# Redesigning a minibinder against a wheat GRF-type protein

Our target is a GRF-type domain-containing protein from Triticum.

Target sequence: MVSWDDLPSSSGDDSVTSKAPATIFCEEWRGLAIDLPSFTCQHGTLCEKVVAFESVDTGRRFLTCAQKEVPSCNYVEWVDPEWPDVMKMSQARIWSMYEEETKQNLRQNVLNVEENLKILEEKKKLEKE

Starting binder: MSKEEEKKLILKHLKDLEKRFDENEKHIRKKYPDKNSPVAYNKIKMMRKFLEKIKKVSLSLID

Co-folded model of the target and the binder:
């Protein structure tokens, strides 16, 4: 499964809704929620068991709509209580630092690609001469 | 909530978080079986650093 750093994604990462959290894989809490008493979302479809990522809720278990082919469903039912405020503050700070580091890395990658393209063009120019 | 109750709750949540990150690490190793994959290595290293930071900061903010 995708780590927290690449994108806010899950196993169905090509269709991100505006409200559904990113997820990580957890063997203990995965798959369809058919073994739970309340295993359908508000639209009556099956839910899947997932673990939240990239937020103050990182690590909390929740249920979300398992349907990937229908229009987006933002159903979220948390199984774990909210983390204590101290933990949420810690996560928010760490995610903020991480988000800034990611932005800096993207800027540098763009500059590196641009420089490599310049070098390649100079090589082509020299080879034609 | 008392400070003792808050401390116990934080310790429980750190334990839960660590367990879930351990499960995700096992998944990453299965998804990227090449032991030389820098993507898998960096993801695992970063998650481990996250756990270290959140434990240190969270515990330092309680008595």
């Amino acid at each position: 499964m995708v780590s927290w750093d690449d994108l806010p994604s899950s196993s169905g990462d090509d269709s991100v809704t505006s409200k559904a959290p990113a997820t990580i894989f957890c063997e203990e809490w995965r798959g369809l929620a058919i073994d739970l008493p309340s295993f359908t979302c508000q639209h009556g479809t099956l839910c899947e068991k997932v673990v939240a990522f990239e937020s103050v809720d990182t690590g909390r278990r929740f249920l979300t709509c398992a349907q990937k082919e229908v229009p987006s469903c933002n159903y979220v039912e948390w199984v774990d209580p909210e983390w204590p405020d101290v933990m949420k503050m810690s996560q928010a700070r760490i995610w903020s630092m991480y988000e800034e580091e990611t932005k800096q890395n993207l800027r540098q990658n763009v500059l590196n690609v641009e420089e490599n393209l310049k070098i390649l063009e100079e090589k082509k120019k020299l080879e034609k001469e | 909530m008392s400070k003792e109750e808050e401390k116990k709750l934080i310790l429980k949540h750190l334990k839960d978080l660590e367990k879930r990150f351990d499960e995700n690490e096992k998944h990453i190793r299965k998804k990227y079986p090449d032991k030389n994959s820098p993507v898998a290595y960096n993801k695992i290293k970063m998650m481990r650093k996250f756990l270290e930071k959140i434990k240190k900061v969270s515990l330092s903010l309680i008595d």

Nothing here is measured in the lab: the structures and the effects on binding are all computational predictions.

## 1. Positions 9, 20 and 58

If we give the binder histidine in place of Leu9, glutamate in place of Arg20 and tyrosine in place of Ser58, binding is predicted to weaken. The starting design remains the current lead. Its Leu9 touches target Pro84, Ser58 hydrogen-bonds to target Ser90, and Arg20 forms a salt bridge with target Asp80. Glutamate could repel that aspartate, but the mutant cannot be placed reliably, so we cannot assign blame.

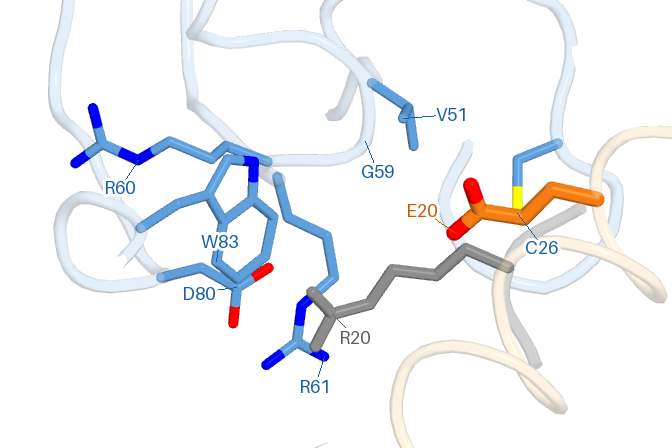
Glutamate in place of Arg20 near target Gly59, Arg61 and Asp80, with the old side chain gray, the new one orange and target residues blue. Here and below, any dashes link polar atoms that lie close in one sampled model; the discussion ignores those that don't recur across predictions.

## 2. Positions 23, 31 and 54

Threonine in place of Glu23, leucine in place of Lys31 and valine in place of Ile54: probably a neutral change, by prediction. Threonine settles against target Cys26 and Glu27, where glutamate only brushed the surface. Valine keeps target Ile94 and adds Gln91, while position 31 makes no lasting contact either way. Binder Ile10 loses target Met87, perhaps offsetting the gains. We keep the current lead.

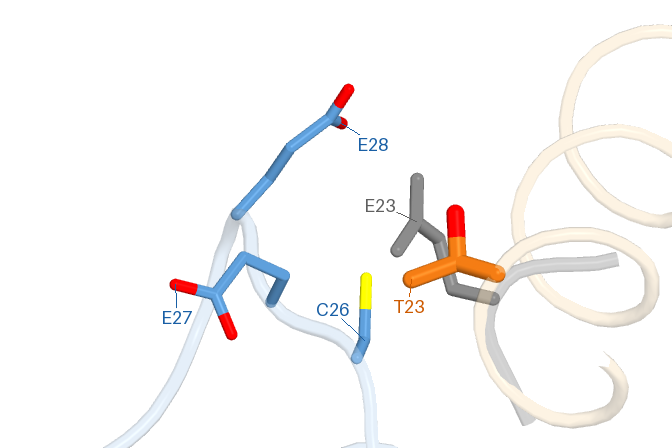
Threonine in place of Glu23, beside target Cys26, Glu27 and Glu28.

## 3. Positions 6, 13 and 31

Arginine in place of Glu6, threonine in place of His13 and asparagine in place of Lys31 appear inconsequential for predicted binding. The binder shifts, and threonine preserves histidine's contacts with target Trp83 and Met87 while adding Pro84. So a ring may be dispensable here. Positions 6 and 31 still make little or no contact, and we leave these mutations behind.

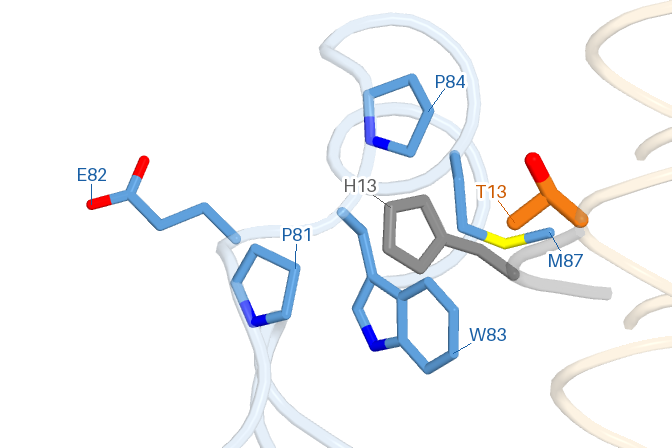
Threonine in place of His13, with target Trp83, Pro84 and Met87.

## 4. Positions 10, 46 and 61

Introducing glutamate in place of both Ile10 and Met46, with phenylalanine in place of Leu61, decreases predicted affinity. No dependable arrangement emerges, and the current lead stays. Look at what the old residues touch: Ile10 meets target Pro84, Val86 and Met87, Met46 meets target Trp4 and Tyr98, and Leu61 meets target Val86. These are largely nonpolar surfaces, where burying a charge is plausibly costly.

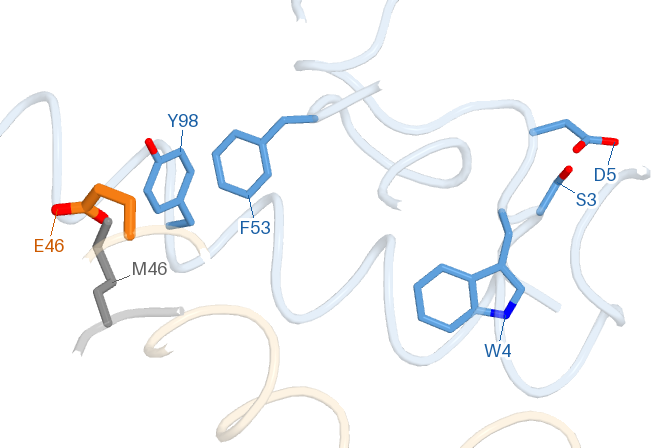
Glutamate in place of Met46, near target Trp4, Phe53 and Tyr98.

## 5. Position 46

If the binder gets phenylalanine in place of Met46, binding is expected to improve. Methionine lies against target Trp4 and Tyr98; phenylalanine reaches target Phe53, Trp95 and Tyr98. A rigid, nonpolar ring probably fills this aromatic cluster better than a flexible chain. Binder Met47 and Ile62 also pick up target Phe53 and Val86, respectively. This mutant becomes the current lead.

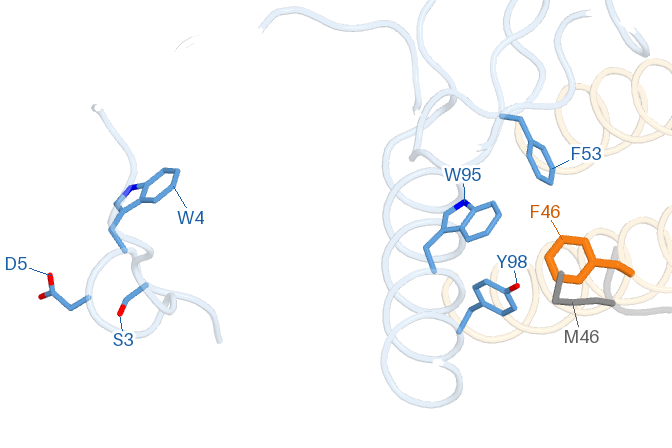
Phenylalanine in place of Met46, among target Trp4, Phe53, Trp95 and Tyr98.

## 6. Positions 10 and 58

Tryptophan in place of Ile10 and phenylalanine in place of Ser58: probably a worse binder, the prediction says. Tryptophan holds target Pro84 and Val86 but loses Met87. Phenylalanine touches that methionine, yet gives up serine's hydrogen bonds to target Ser90. Extra bulk seems a poor trade, though either mutation could be responsible. We keep neither.

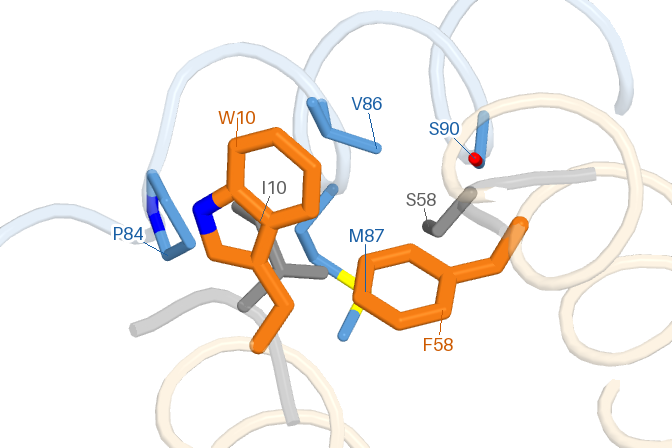
Tryptophan in place of Ile10 and phenylalanine in place of Ser58, with target Pro84, Val86, Met87 and Ser90.

## 7. Position 21

Tyrosine in place of Phe21 appears severely detrimental to predicted binding. The binder's phenylalanine rests on target Thr58, and with tyrosine the complex no longer has a convincing structure. All we have added is a hydroxyl. Perhaps it lacks room, or lacks a hydrogen-bonding partner once buried. Phe21 stays.

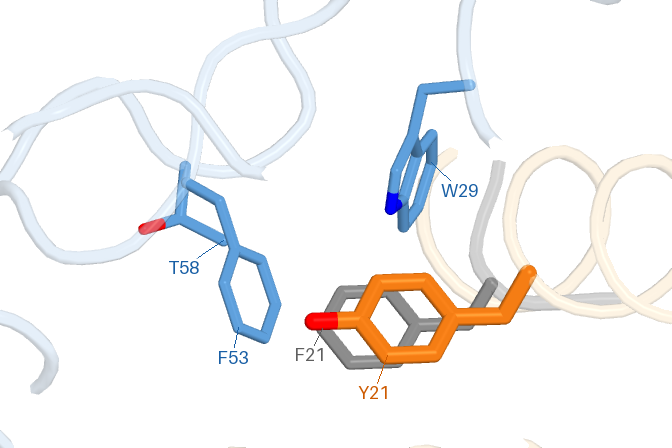
Tyrosine in place of Phe21, near target Trp29, Phe53 and Thr58.

## 8. Positions 6 and 14

Introducing glutamine in place of both Glu6 and Leu14 increases computed affinity. Why? The contacts do not tell us. Position 6 still grazes target Val86, position 14 loosens its hold on target Met87, and binder Ile10 loses target Pro84. Removing a negative charge might help against an acidic target, but neither mutation is tested alone. Both enter the current lead.

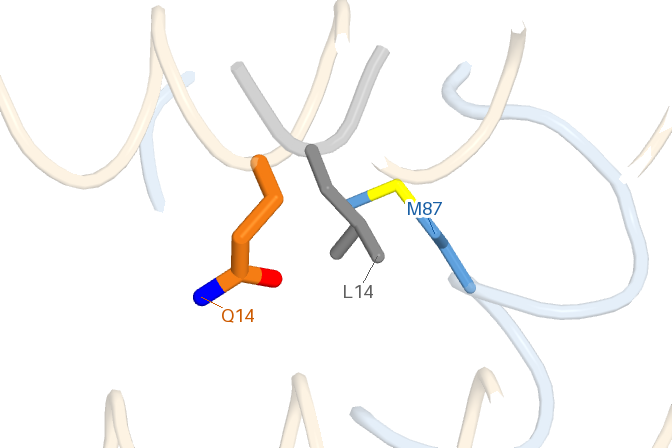
Glutamine in place of Leu14, beside target Met87.

## 9. Position 42

If we put arginine in place of Asn42, binding is predicted to weaken. Neither binder side chain makes a persistent contact with the target, so the contacts leave this loss unexplained. Notice that positive charge is no automatic benefit, even with an acidic partner. We retain Asn42.

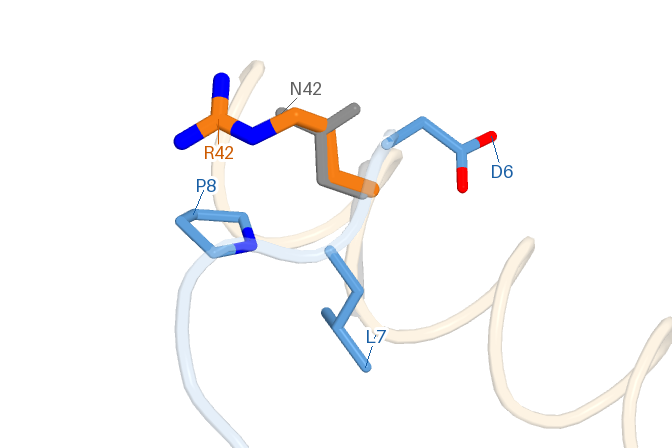
Arginine in place of Asn42 near target Asp6, Leu7 and Pro8, with the old binder overlaid on the new pose.

## 10. Positions 24 and 57

Aspartate in place of Asn24 and leucine in place of Val57: probably neutral in the model. Aspartate preserves the contact with target Ile24 and the hydrogen bond to target Phe25's backbone. Leucine extends beyond target Ser90 to Arg93 and Ile94. Touching more surface brings no net gain here, and the current lead stands.

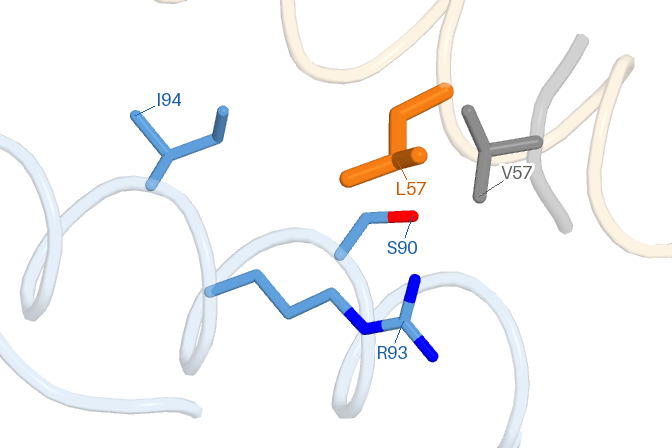
Leucine in place of Val57, with target Ser90, Arg93 and Ile94.

## 11. Positions 13 and 58

Tyrosine in place of His13 and leucine in place of Ser58 appear highly detrimental to modelled binding. The mutant finds no credible position on the target. His13 normally nestles against target Trp83, Pro84 and Met87, where tyrosine may be too large, and leucine cannot reproduce serine's side-chain hydrogen bond to target Ser90. We discard both.

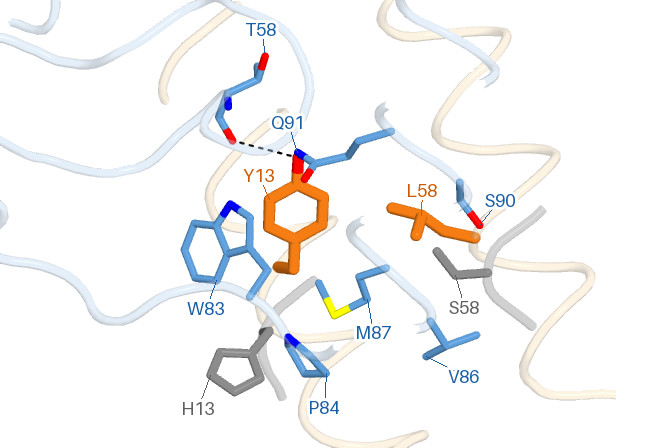
Tyrosine in place of His13 and leucine in place of Ser58, near target Trp83, Pro84, Met87 and Ser90.

## 12. Position 58

Introducing asparagine in place of Ser58 sharply decreases predicted affinity. Asparagine is polar too, but it loses the hydrogen bond and hardly reaches target Ser90. Binder Ile62 also loses target Val86, and a new salt bridge from binder Lys49 to target Glu101 fails to compensate. Serine's small size and geometry probably matter, which fits the tyrosine, phenylalanine and leucine mutants too. Ser58 stays.

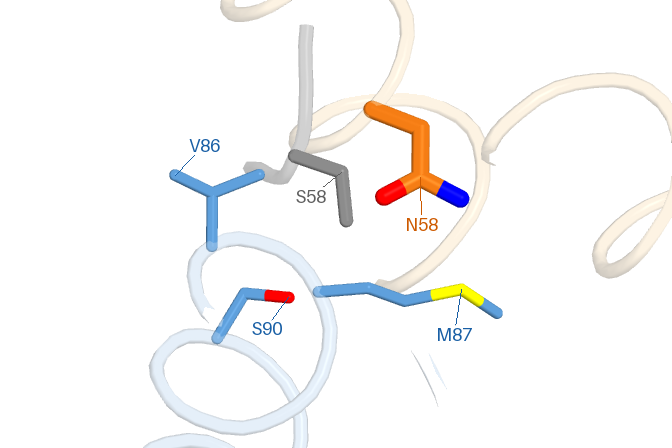
Asparagine in place of Ser58, with target Val86, Met87 and Ser90.

## 13. Positions 20 and 23

If the binder takes leucine in place of Arg20 and alanine in place of Glu23, binding is expected to weaken. Leucine finds target Ile24, Cys26 and Val51, but sacrifices the salt bridge to target Asp80 and the hydrogen bond to target Gly59's backbone. Alanine removes a like-charge pairing with target Glu28 but makes little contact. The lost polar bonds may outweigh that relief. The current lead holds.

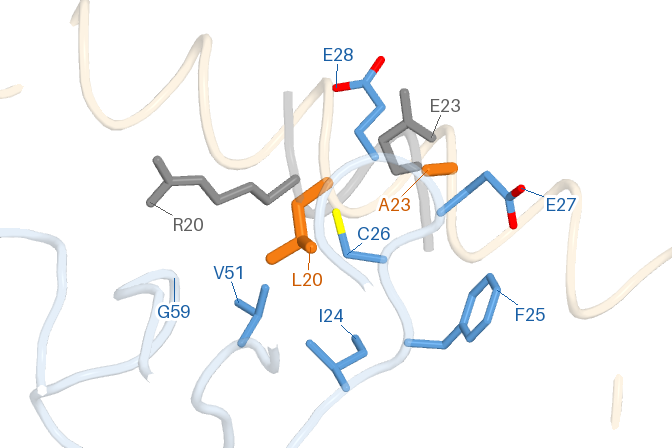
Leucine in place of Arg20 and alanine in place of Glu23, with target Ile24, Cys26, Glu28, Val51 and Gly59.

## 14. Positions 10 and 46

Tyrosine in place of both Ile10 and Phe46: probably a much worse binder, by computation. Tyr10 keeps target Met87 but loses Val86. Tyr46 stays in the aromatic cluster and even hydrogen-bonds to target Glu54. Crowding at position 10 or the cost of burying a hydroxyl could be responsible; the contacts alone hardly explain so large a drop. Neither goes forward.

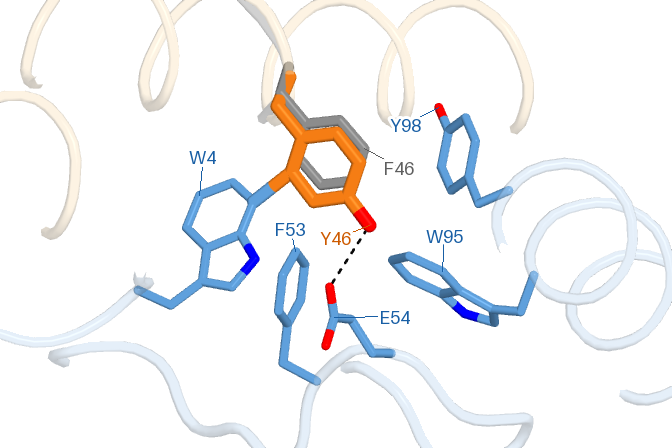
Tyrosine in place of Phe46 among target Phe53, Glu54, Trp95 and Tyr98, with the old binder overlaid on the new pose.

## 15. Positions 20, 53 and 61

Glutamate in place of Arg20, methionine in place of Lys53 and threonine in place of Leu61 appear very damaging to predicted binding. The binder's placement becomes uncertain. Again we have reversed the charge facing target Asp80, a likely problem, but we have also altered the residues against target Ile94 and Val86. We keep the current lead.

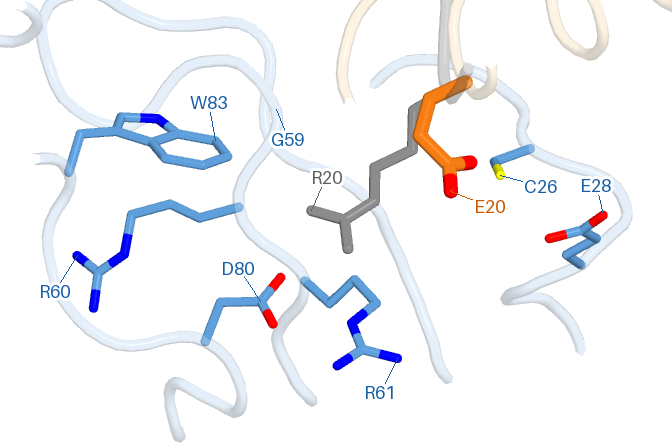
Glutamate in place of Arg20 near target Gly59, Arg61 and Asp80, with the mutant overlaid on the earlier design's pose.

## 16. Positions 23, 27 and 53

Introducing serine in place of Glu23, tyrosine in place of His27 and leucine in place of Lys53 increases predicted affinity. Serine replaces likely repulsion from target Glu28 with a hydrogen bond, and also bonds to target Glu27's backbone. Tyrosine keeps target Phe25 and adds Asp5, while leucine offers target Ile94 a nonpolar partner. Elsewhere, binder Lys31 gains a salt bridge to target Asp6, and binder Lys43 bonds to target Trp4's backbone. The mutations share the credit and join the current lead together.

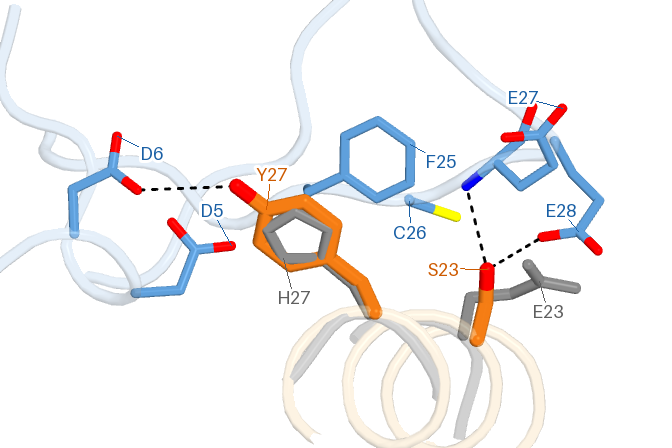
Serine in place of Glu23 and tyrosine in place of His27 near target Asp5, Phe25, Glu27 and Glu28, with the old binder overlaid on the new pose.

## 17. Positions 20 and 21

If we use isoleucine in place of Arg20 and leucine in place of Phe21, binding is predicted to weaken. The binder shifts. Isoleucine touches target Cys26, Val51 and Gly59 but cannot make arginine's polar bonds. Leucine retains target Phe53 while losing Ile24 and Thr58, presumably filling less space than the ring. We adopt neither.

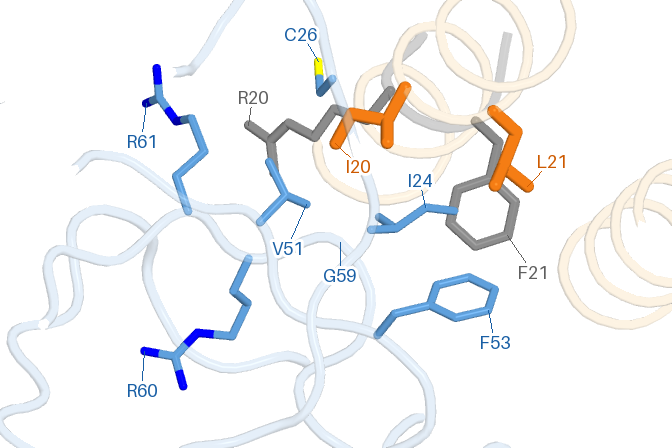
Isoleucine in place of Arg20 and leucine in place of Phe21, with target Ile24, Cys26, Val51, Phe53 and Gly59.

## 18. Positions 13, 24 and 49

Glutamate in place of His13, aspartate in place of Asn24 and arginine in place of Lys49: probably a far worse binder in the model. No trustworthy complex emerges. Glutamate would bring charge to the nonpolar patch around target Trp83 and Met87. Aspartate was tolerated in mutant 10, but binder Asn24 now hydrogen-bonds to target Asp5, which another acid could repel. Lys49 has no stable target contact to lose. The current lead stays.

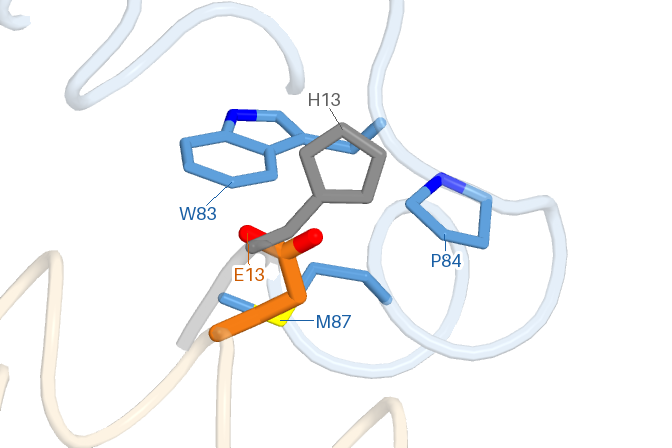
Glutamate in place of His13, with target Trp83, Pro84 and Met87.

## What this target wants

Mutant 16 is our best design, with a confidently modelled interface and far better predicted binding than the start. It carries Gln6, Gln14, Ser23, Tyr27, Phe46 and Leu53.

Final binder: MSKEEQKKLILKHQKDLEKRFDSNEKYIRKKYPDKNSPVAYNKIKFMRKFLELIKKVSLSLID

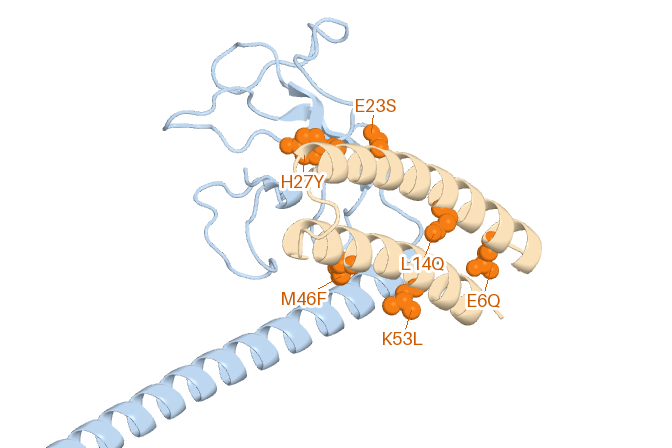
The final complex, with the target pale blue, the binder pale orange and side chains that differ from the start as orange spheres.

The predictions favor well-fitted nonpolar packing. The clearest evidence is for binder Phe46, among target Trp4, Phe53, Trp95 and Tyr98, and binder Phe21, against target Ile24, Phe53 and Thr58. Binder Phe50, Leu53 and Ile54 cover target Ile94, while binder Ile10, His13 and Leu61 line the patch from target Trp83 to Met89.

They also favor precise polar partners: binder Arg20 for target Asp80 and Gly59's backbone, and little Ser58 for target Ser90. Toward the acidic target Asp5, Asp6 and Glu28, the best design presents neutral Ser23, Asn24 and Tyr27, with positive Lys31 and Lys43.

Avoid tyrosine at binder position 21 and larger side chains at 58. On the less direct evidence of combined mutations, the predictions also discourage replacing Arg20, adding bulky rings at 10 or 13, and putting acids against the target's nonpolar patches.